Target: spike base protein, RCAP_Rcc01079 family, from *Bradyrhizobium* (the sequence may be one domain of it).

Target sequence: MAPRPGAALRGDTTGIRSAAAVDISSTDATLTNITRGLYVGVSGNVVVQFSDDADSATVTLKNLVAGVWHPIQVQKIIKSGTTATDIVAGY

Starting binder, an 82-residue minibinder: SRKRLARMAKRMYNDEAVKKHLGYLGGIVAEHKKNPKEKLSRSQLRYYRDNAELLELAAKDPKDKAKAREYREYVEALLAAQ

Here is the predicted structure of the unmutated complex.
Amino acid sequence: MAPRPGAALRGDTTGIRSAAAVDISSTDATLTNITRGLYVGVSGNVVVQFSDDADSATVTLKNLVAGVWHPIQVQKIIKSGTTATDIVAGY
Amino acid sequence: SRKRLARMAKRMYNDEAVKKHLGYLGGIVAEHKKNPKEKLSRSQLRYYRDNAELLELAAKDPKDKAKAREYREYVEALLAAQ
């Protein structure tokens, strides 16, 4: 059955088929695809650019809880301001 | 449909994940209540609302469902005020 328009489930983690470590050690991470979810190993802030936002818009997700997948669709993770570590993007 | 969304939500979250997410959202709501003037972006609020909706559907414990609903309604009110 086709997904419903306008009611698409954001960050459907049951559909995550691959994962990649996010490297922001030197620069922002421009992700190759829009994520289905984010995971952090150590809790902290994560500065993101949501897929629906303008290219320059960023949002700080404060104190993202560790050890679980968050259903977040983002296209970029910003080095400056991000304090969480062991960040993994799910697709 | 809501039934299909509920089945998806239950596949996504086990009870441990539900409790961790509820703790997280609960903290966000509590902090916002302390500083109601804080502006959260529309995209951030949509994420919180969508996550709370999934938790409401996935939670097995009625108390956890009630908390998820409380958080979803709080965030929906913030979205409506923008």

Every structure and every ranking below is computed, not measured in an experiment, so each statement about binding is a prediction.

## Trial 1: Y47H

The first mutation replaces Tyr47, on the binder's third helix. Its ring lies against the target's Phe50, His70, Pro71 and Ile72, and it hydrogen-bonds to His70. His is also aromatic and polar, but smaller.

Y47H ranks far worse than the running best, here the starting design, which is kept. The model no longer places the binder with confidence, so there are no new contacts to read. A likely reason is that His is too small to cover the surface that Tyr covers.

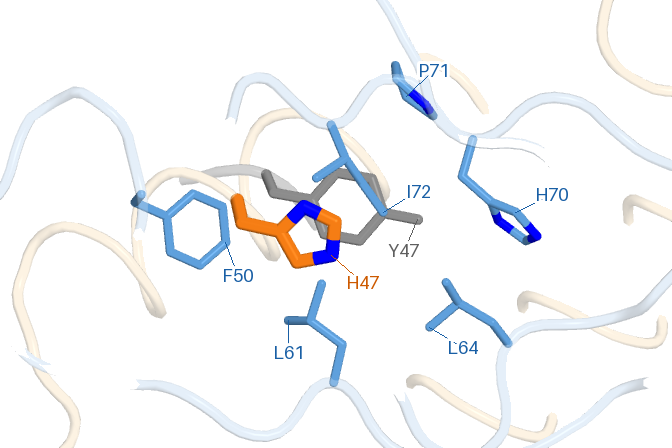
Y47H with the target's Phe50, Leu61, Leu64, His70, Pro71 and Ile72; the old side chain is gray, the new one orange and the target blue. The close-ups each come from a single predicted structure, whose polar contacts are dashed; a bond that most other predictions lack is treated as absent in the text.

## Trial 2: R11I, E38Q, D50S, L54F

Four mutations come together. On helix 1, Arg11 only grazes the target's Thr14. Glu38, in a loop, has no steady target contact. On helix 3, Asp50 sits against the target's Arg10, and Leu54 lightly meets Arg10 and Pro71.

The set is expected to reduce affinity sharply, and the starting design remains the running best. No reliable docked arrangement emerges. D50S removes a negative charge beside a positive Arg, which may contribute, but the four effects cannot be separated.

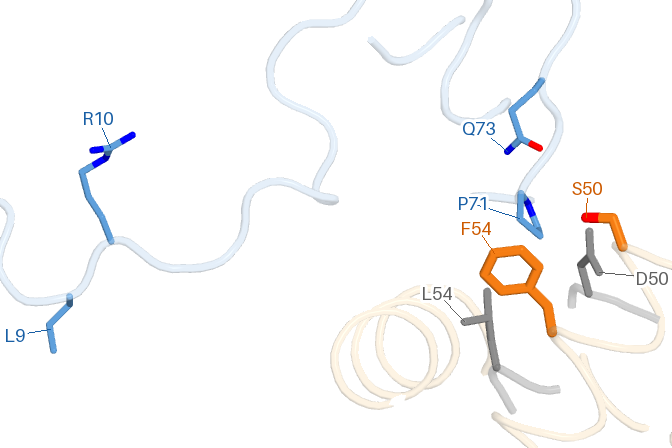
L54F and D50S with the target's Leu9, Arg10, Pro71 and Gln73.

## Trial 3: R4Y

Arg4, near the start of helix 1, has no steady contact with the target. The mutation puts a large aromatic residue there.

R4Y ranks about the same as the running best and is not carried forward. Tyr4 does reach the target's Thr13, and elsewhere the binder's Tyr24 gains a hydrogen bond to the backbone of Lys62. The added contacts bring no predicted benefit, and nothing in them explains why.

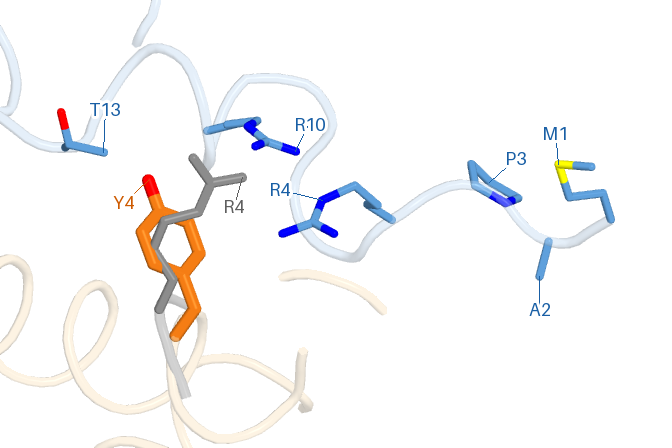
R4Y with the target's Met1, Ala2, Pro3, Arg4, Arg10 and Thr13.

## Trial 4: R46H, Y47F

Two neighbors on helix 3 change. Arg46 lightly touches the target's Asp52. Tyr47 has the contacts described in trial 1, and Phe keeps its ring while dropping the hydroxyl.

Against the running best, the pair ranks far worse, so the starting design stays. The binder's placement is again uncertain. Losing the polar group that can bond to His70 may matter, but R46H also weakens the positive charge near Asp52, and the trial does not separate the two.

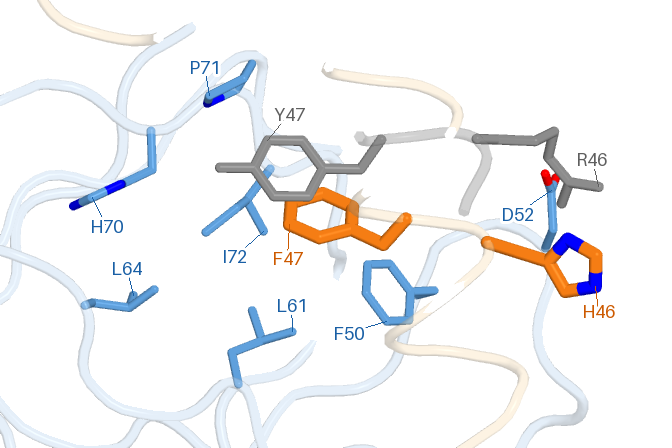
Y47F and R46H with the target's Phe50, Asp52, Leu61, Leu64, His70, Pro71 and Ile72.

## Trial 5: Y47M

Tyr47 is again the only residue changed. Met is long and nonpolar, so it could still lie against Phe50, Pro71 and Ile72, but it has neither an aromatic ring nor a hydroxyl.

Y47M is expected to reduce affinity by a large margin, and the running best is unchanged. The model gives no dependable pose. Greasy length alone probably does not replace a ring that carries a polar group.

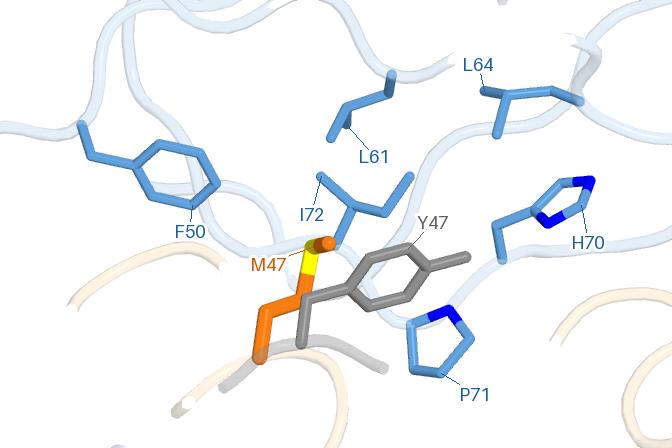
Y47M with the target's Phe50, Leu61, Leu64, His70, Pro71 and Ile72.

## Trial 6: S41Y, N51M

Ser41, in the loop before helix 3, just brushes the target's Val59. Asn51, on helix 3, rests against Pro71. Both mutations bring in larger side chains.

The double mutant ranks far worse, and the starting design is retained. With no trustworthy pose, the contacts cannot show which mutation does the damage. The extra bulk of Tyr41 is one possible cause.

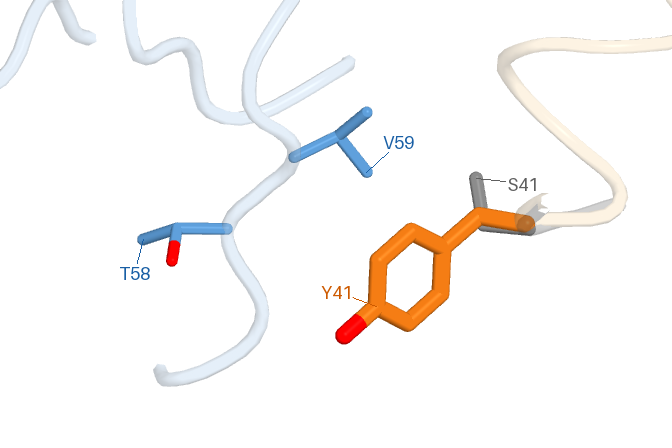
S41Y, laid onto the earlier design's pose, with the target's Thr58 and Val59.

## Trial 7: Y47V

Position 47 changes alone once more, this time to Val, which is short, branched and nonpolar.

The running best holds its place, because Y47V ranks far worse. Confidence in the docked arrangement is lost. Val is much smaller than Tyr and cannot hydrogen-bond through its side chain, so both parts of Tyr47's role probably suffer.

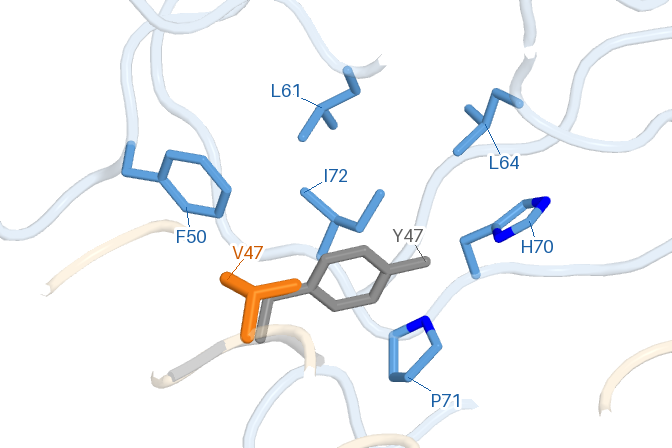
Y47V, laid onto the earlier design's pose, with the target's Phe50, Leu61, Leu64, His70, Pro71 and Ile72.

## Trial 8: R4N, L5H, E38D, N51L

Arg4 and Leu5 on helix 1 and Glu38 in its loop all lack steady target contacts. Asn51 on helix 3 lies against Pro71.

The combination ranks better than the starting design and becomes the running best. His5 now meets the target's Thr14, and Leu51 stays against Pro71, a nonpolar match. Asn4 and Asp38 still touch nothing steadily. The whole pose shifts: Tyr13 gains a hydrogen bond to the backbone of Trp69, Tyr24 gains one to the backbone of Lys62, and Met12 reaches Ile16, while Lys20, Tyr24 and Tyr47 each lose a contact. The gain belongs to the set, not to any one mutation.

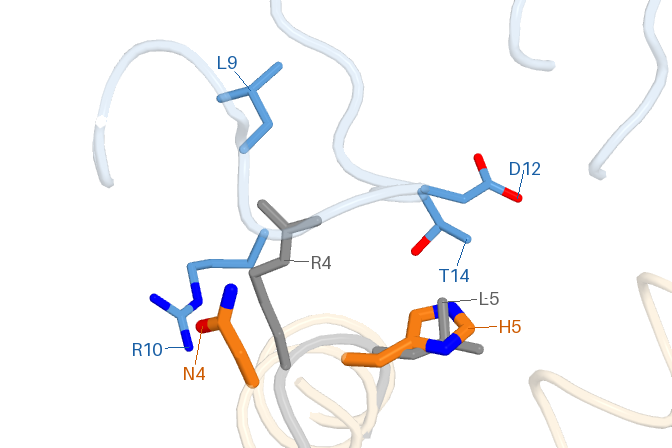
L5H and R4N, with the old binder laid onto the new pose, and the target's Leu9, Arg10, Asp12 and Thr14.

## Trial 9: R2K

Arg2, near the binder's first residue, makes no steady contact with the target. Lys keeps the positive charge.

R2K is expected to enhance affinity and is carried forward as the new running best. Lys2 touches nothing steadily either, and two contacts elsewhere disappear, Met12 with Ile16 and Leu54 with Thr14. The contacts do not explain this improvement.

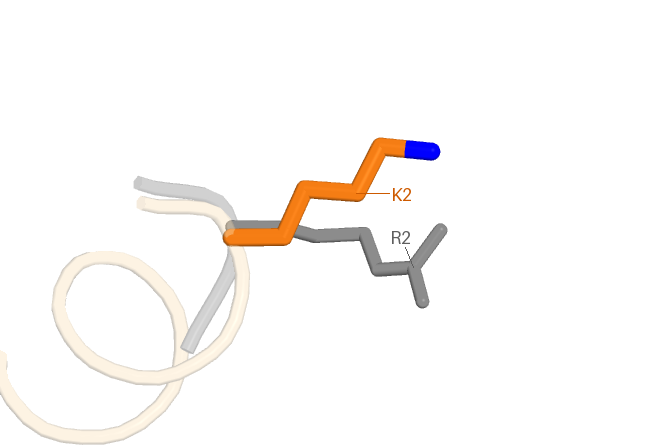
R2K, with no target residue close enough to be drawn.

## Trial 10: H21Y, S43K

His21, on helix 2, rests against the target's Val68 and His70 and hydrogen-bonds to the backbone of Trp69. Ser43, at helix 3, sits by Phe50 and hydrogen-bonds to Asp53.

The pair ranks far worse, so the design from trial 9 stays. The pose cannot be trusted. Lys43 would bring a positive charge near Asp53, yet that does not rescue the pair. Both new side chains are larger than the old ones, which may be the problem.

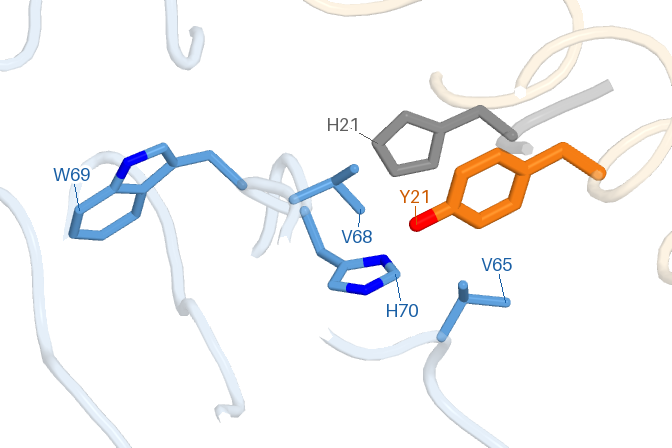
H21Y with the target's Val65, Val68, Trp69 and His70.

## Trial 11: S43N

Ser43 now changes alone, to Asn, which is polar but larger.

S43N ranks worse than the running best, though not drastically, and is set aside. Asn43 stays against Phe50 and hydrogen-bonds to both Asp52 and Asp53, one partner more than Ser43 has. The contact list therefore does not account for the loss; the larger side chain may fit less comfortably.

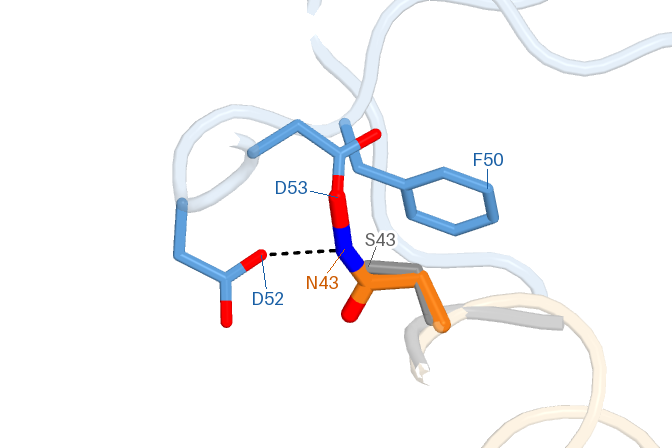
S43N with the target's Phe50, Asp52 and Asp53.

## Trial 12: S41A, Q44L, R46N, D50S

Ser41 brushes Val59. Gln44 lies against Val59 and Leu61, on the target's strands. Arg46 is near Asp52, and Asp50 touches Gly11 and hydrogen-bonds to its backbone.

Together these mutations are expected to reduce affinity greatly, and the running best stands. The binder is not placed reliably. The set strips away a positive charge near Asp52 and the acid at position 50, a plausible but unseparated cause.

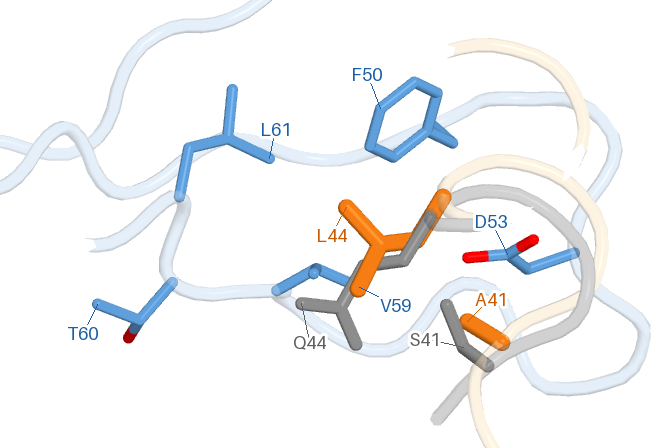
Q44L and S41A with the target's Phe50, Asp53, Val59, Thr60 and Leu61.

## Trial 13: Y13H, S43Q, Y47N, L54T

Tyr13, in the loop after helix 1, hydrogen-bonds to Thr13 and to the backbone of Trp69. Ser43 bonds to Asp53, Tyr47 covers Phe50, Leu61, His70, Pro71 and Ile72, and Leu54 lies against Asp12 and Pro71.

This set ranks far worse and is dropped. No firm pose remains. Two aromatic side chains shrink at once, which probably costs contact area, though the share of each mutation is unknown.

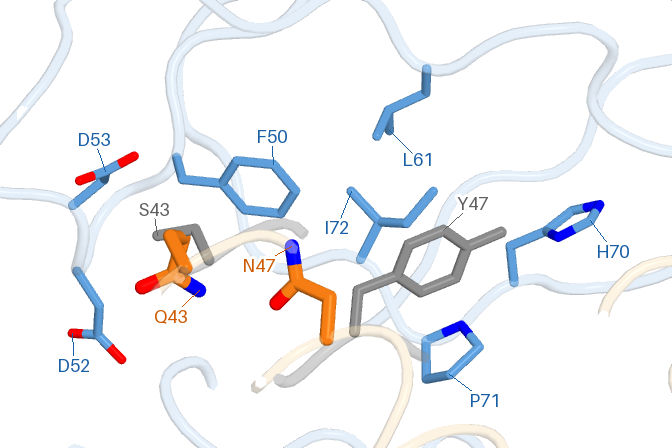
Y47N and S43Q, laid onto the earlier design's pose, with the target's Phe50, Asp52, Asp53, Leu61, His70, Pro71 and Ile72.

## Trial 14: M8F, M12A, G27S, Y47M

On helix 1, Met8 meets Thr14, and Met12 meets Thr13, Thr14 and Trp69. Gly27, on helix 2, touches nothing steadily. Tyr47 is replaced by Met, as in trial 5.

The running best survives again, as the four mutations rank far worse. The docked arrangement becomes unreliable. Y47M alone has the same result in the starting design, so it may weigh heavily here, but M12A also removes nonpolar bulk.

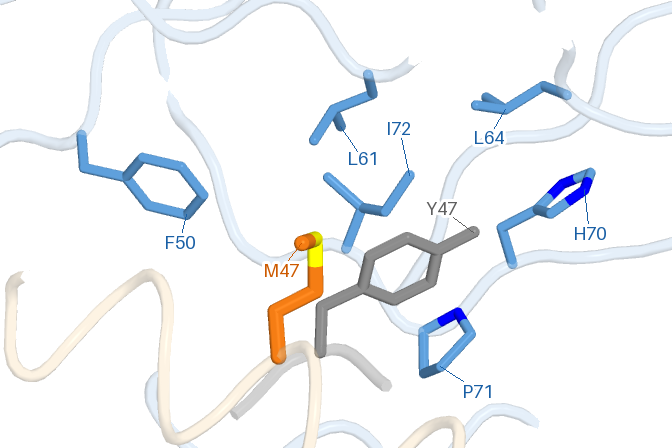
Y47M with the target's Phe50, Leu61, Leu64, His70, Pro71 and Ile72.

## Trial 15: H5T, A9I, Y13H, K20R

His5 hydrogen-bonds to Asp12, Ala9 grazes Thr14, Tyr13 bonds to Thr13 and the Trp69 backbone, and Lys20 rests against Val65.

The group is expected to reduce affinity by a wide margin, and nothing is carried forward. The model finds no convincing placement. K20R preserves charge, so the cause more likely lies among the other three, but the trial cannot say where.

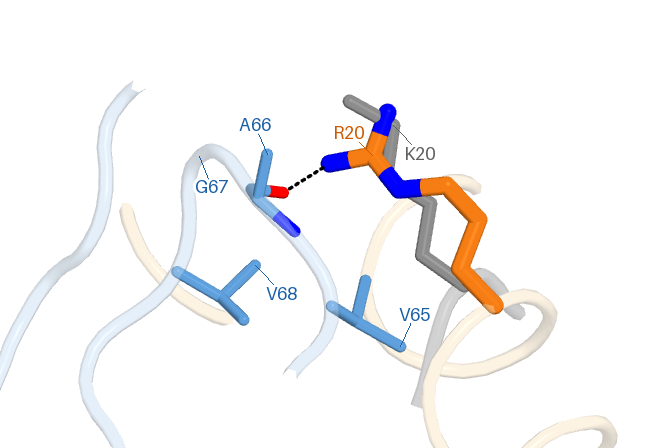
K20R with the target's Val65, Ala66, Gly67 and Val68.

## Trial 16: A17M, H21W, S41R, S43W

Ala17, on helix 2, lightly touches Val68. His21 sits by Val68 and His70, Ser41 brushes Val59, and Ser43 sits by Phe50 and Asp53. Every mutation enlarges the side chain.

The set ranks far worse, leaving the running best in place. The pose is lost with it. Crowding is a reasonable inference, without showing which position is least tolerant.

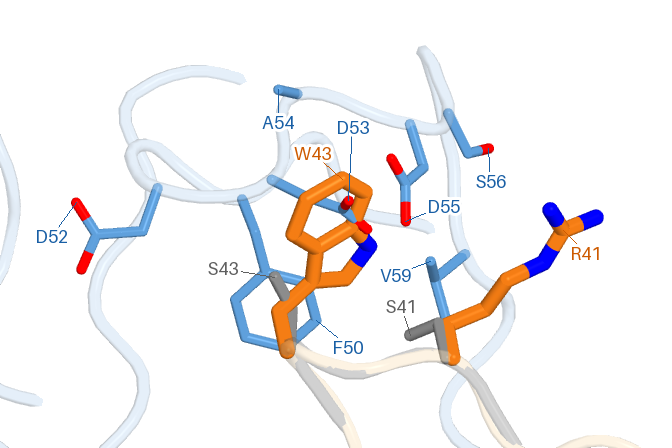
S43W and S41R, laid onto the earlier design's pose, with the target's Phe50, Asp52, Asp53, Ala54, Asp55, Ser56 and Val59.

## Trial 17: A9F, K20E, Y24F, Q44M

Ala9 grazes Thr14, and Lys20 rests against Val65. Tyr24 lies along Leu64, Val65 and His70 and hydrogen-bonds to the Lys62 backbone. Gln44 covers Val59 and Leu61.

Again the outcome is far worse than the running best, which is kept. No confident arrangement is predicted. Y24F removes the hydroxyl that can hydrogen-bond, one possible contributor among four.

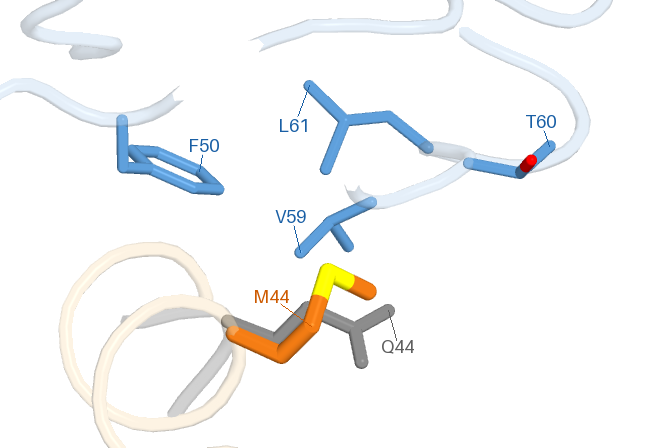
Q44M with the target's Phe50, Val59, Thr60 and Leu61.

## Trial 18: H21N, Y24D, S43Y, D50E

His21, Tyr24 and Ser43 have the contacts already described, and Asp50 hydrogen-bonds to the backbone of Gly11. D50E keeps the charge but lengthens the side chain.

These mutations rank far worse together, and the design from trial 9 continues. The binder's position is no longer well defined. Y24D swaps a large ring for a small charged group beside Leu64 and Val65, a likely but unproven source of harm.

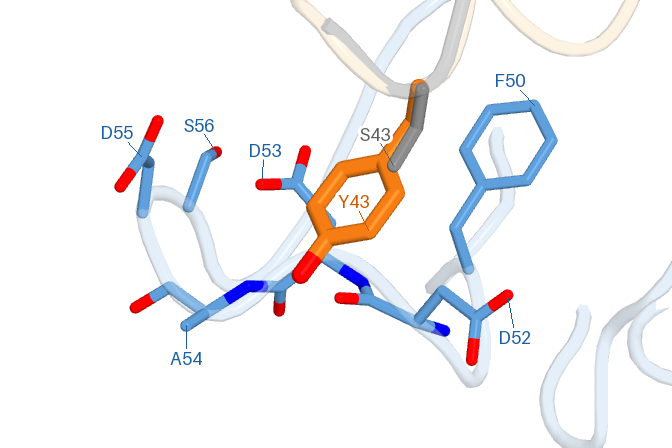
S43Y, laid onto the earlier design's pose, with the target's Phe50, Asp52, Asp53, Ala54, Asp55 and Ser56.

## Trial 19: D38E, Q44E

Asp38 has no steady target contact, and D38E restores the starting residue. Gln44 lies against Val59 and Leu61; Glu has a similar size but carries a negative charge.

The pair ranks better and becomes the running best. Glu44 keeps the contacts with Val59 and Leu61, and Glu38 still touches nothing steadily. The contacts do not explain the gain, and the two mutations are not separated.

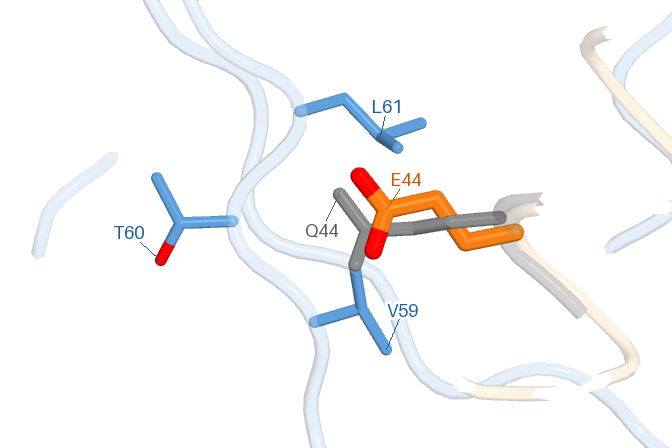
Q44E with the target's Val59, Thr60 and Leu61.

## The overall best design

The design from trial 19 is the overall best and ranks far better than the start. It differs by R2K, R4N, L5H, Q44E and N51L.

Final binder: SKKNHARMAKRMYNDEAVKKHLGYLGGIVAEHKKNPKEKLSRSELRYYRDLAELLELAAKDPKDKAKAREYREYVEALLAAQ

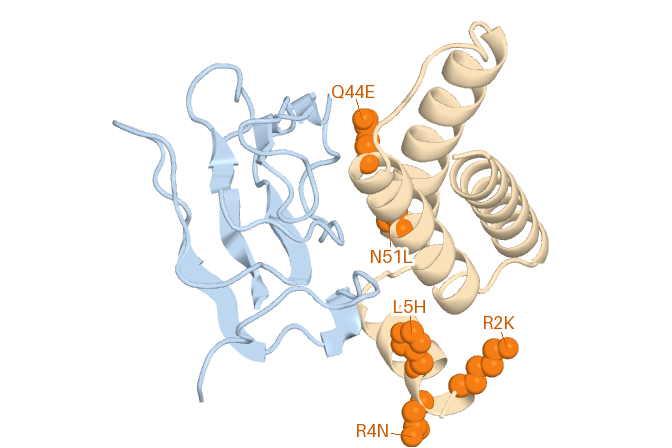
The whole final complex, with the target pale blue, the binder pale orange and the side chains that differ from the start as orange spheres.

## What this target favors in a binder

The clearest lesson is at position 47. The predictions favor Tyr there, against the target's Leu61, His70, Pro71 and Ile72 and hydrogen-bonded to His70. His, Met and Val each fail alone; Phe and Asn fail only in company. A large ring with a polar group is the safest choice.

Position 43, beside Phe50 and Asp53, favors small, polar Ser. Asn alone ranks worse despite an extra hydrogen bond, and the larger Lys, Gln, Trp and Tyr appear only in sets that fail.

Elsewhere the evidence is shared between mutations. Tyr13 and Tyr24 supply hydrogen bonds to the target, and His21 sits against Val68 and His70; every set that changes them ranks far worse, so keeping them is prudent. The same caution covers Asp50, near Arg10 and Gly11, and Arg46, which forms a salt bridge with Asp52 in the final model. Position 44, over Val59 and Leu61, accepts Gln or Glu, while Leu and Met occur only in failing sets. His5 near Asp12 and Thr14, and Leu51 against Pro71, belong to a set that ranks better.

Residues away from the interface can matter too, as R2K shows without explaining why. The predictions advise against shrinking Tyr47, enlarging Ser43, or counting contacts as a substitute for fit.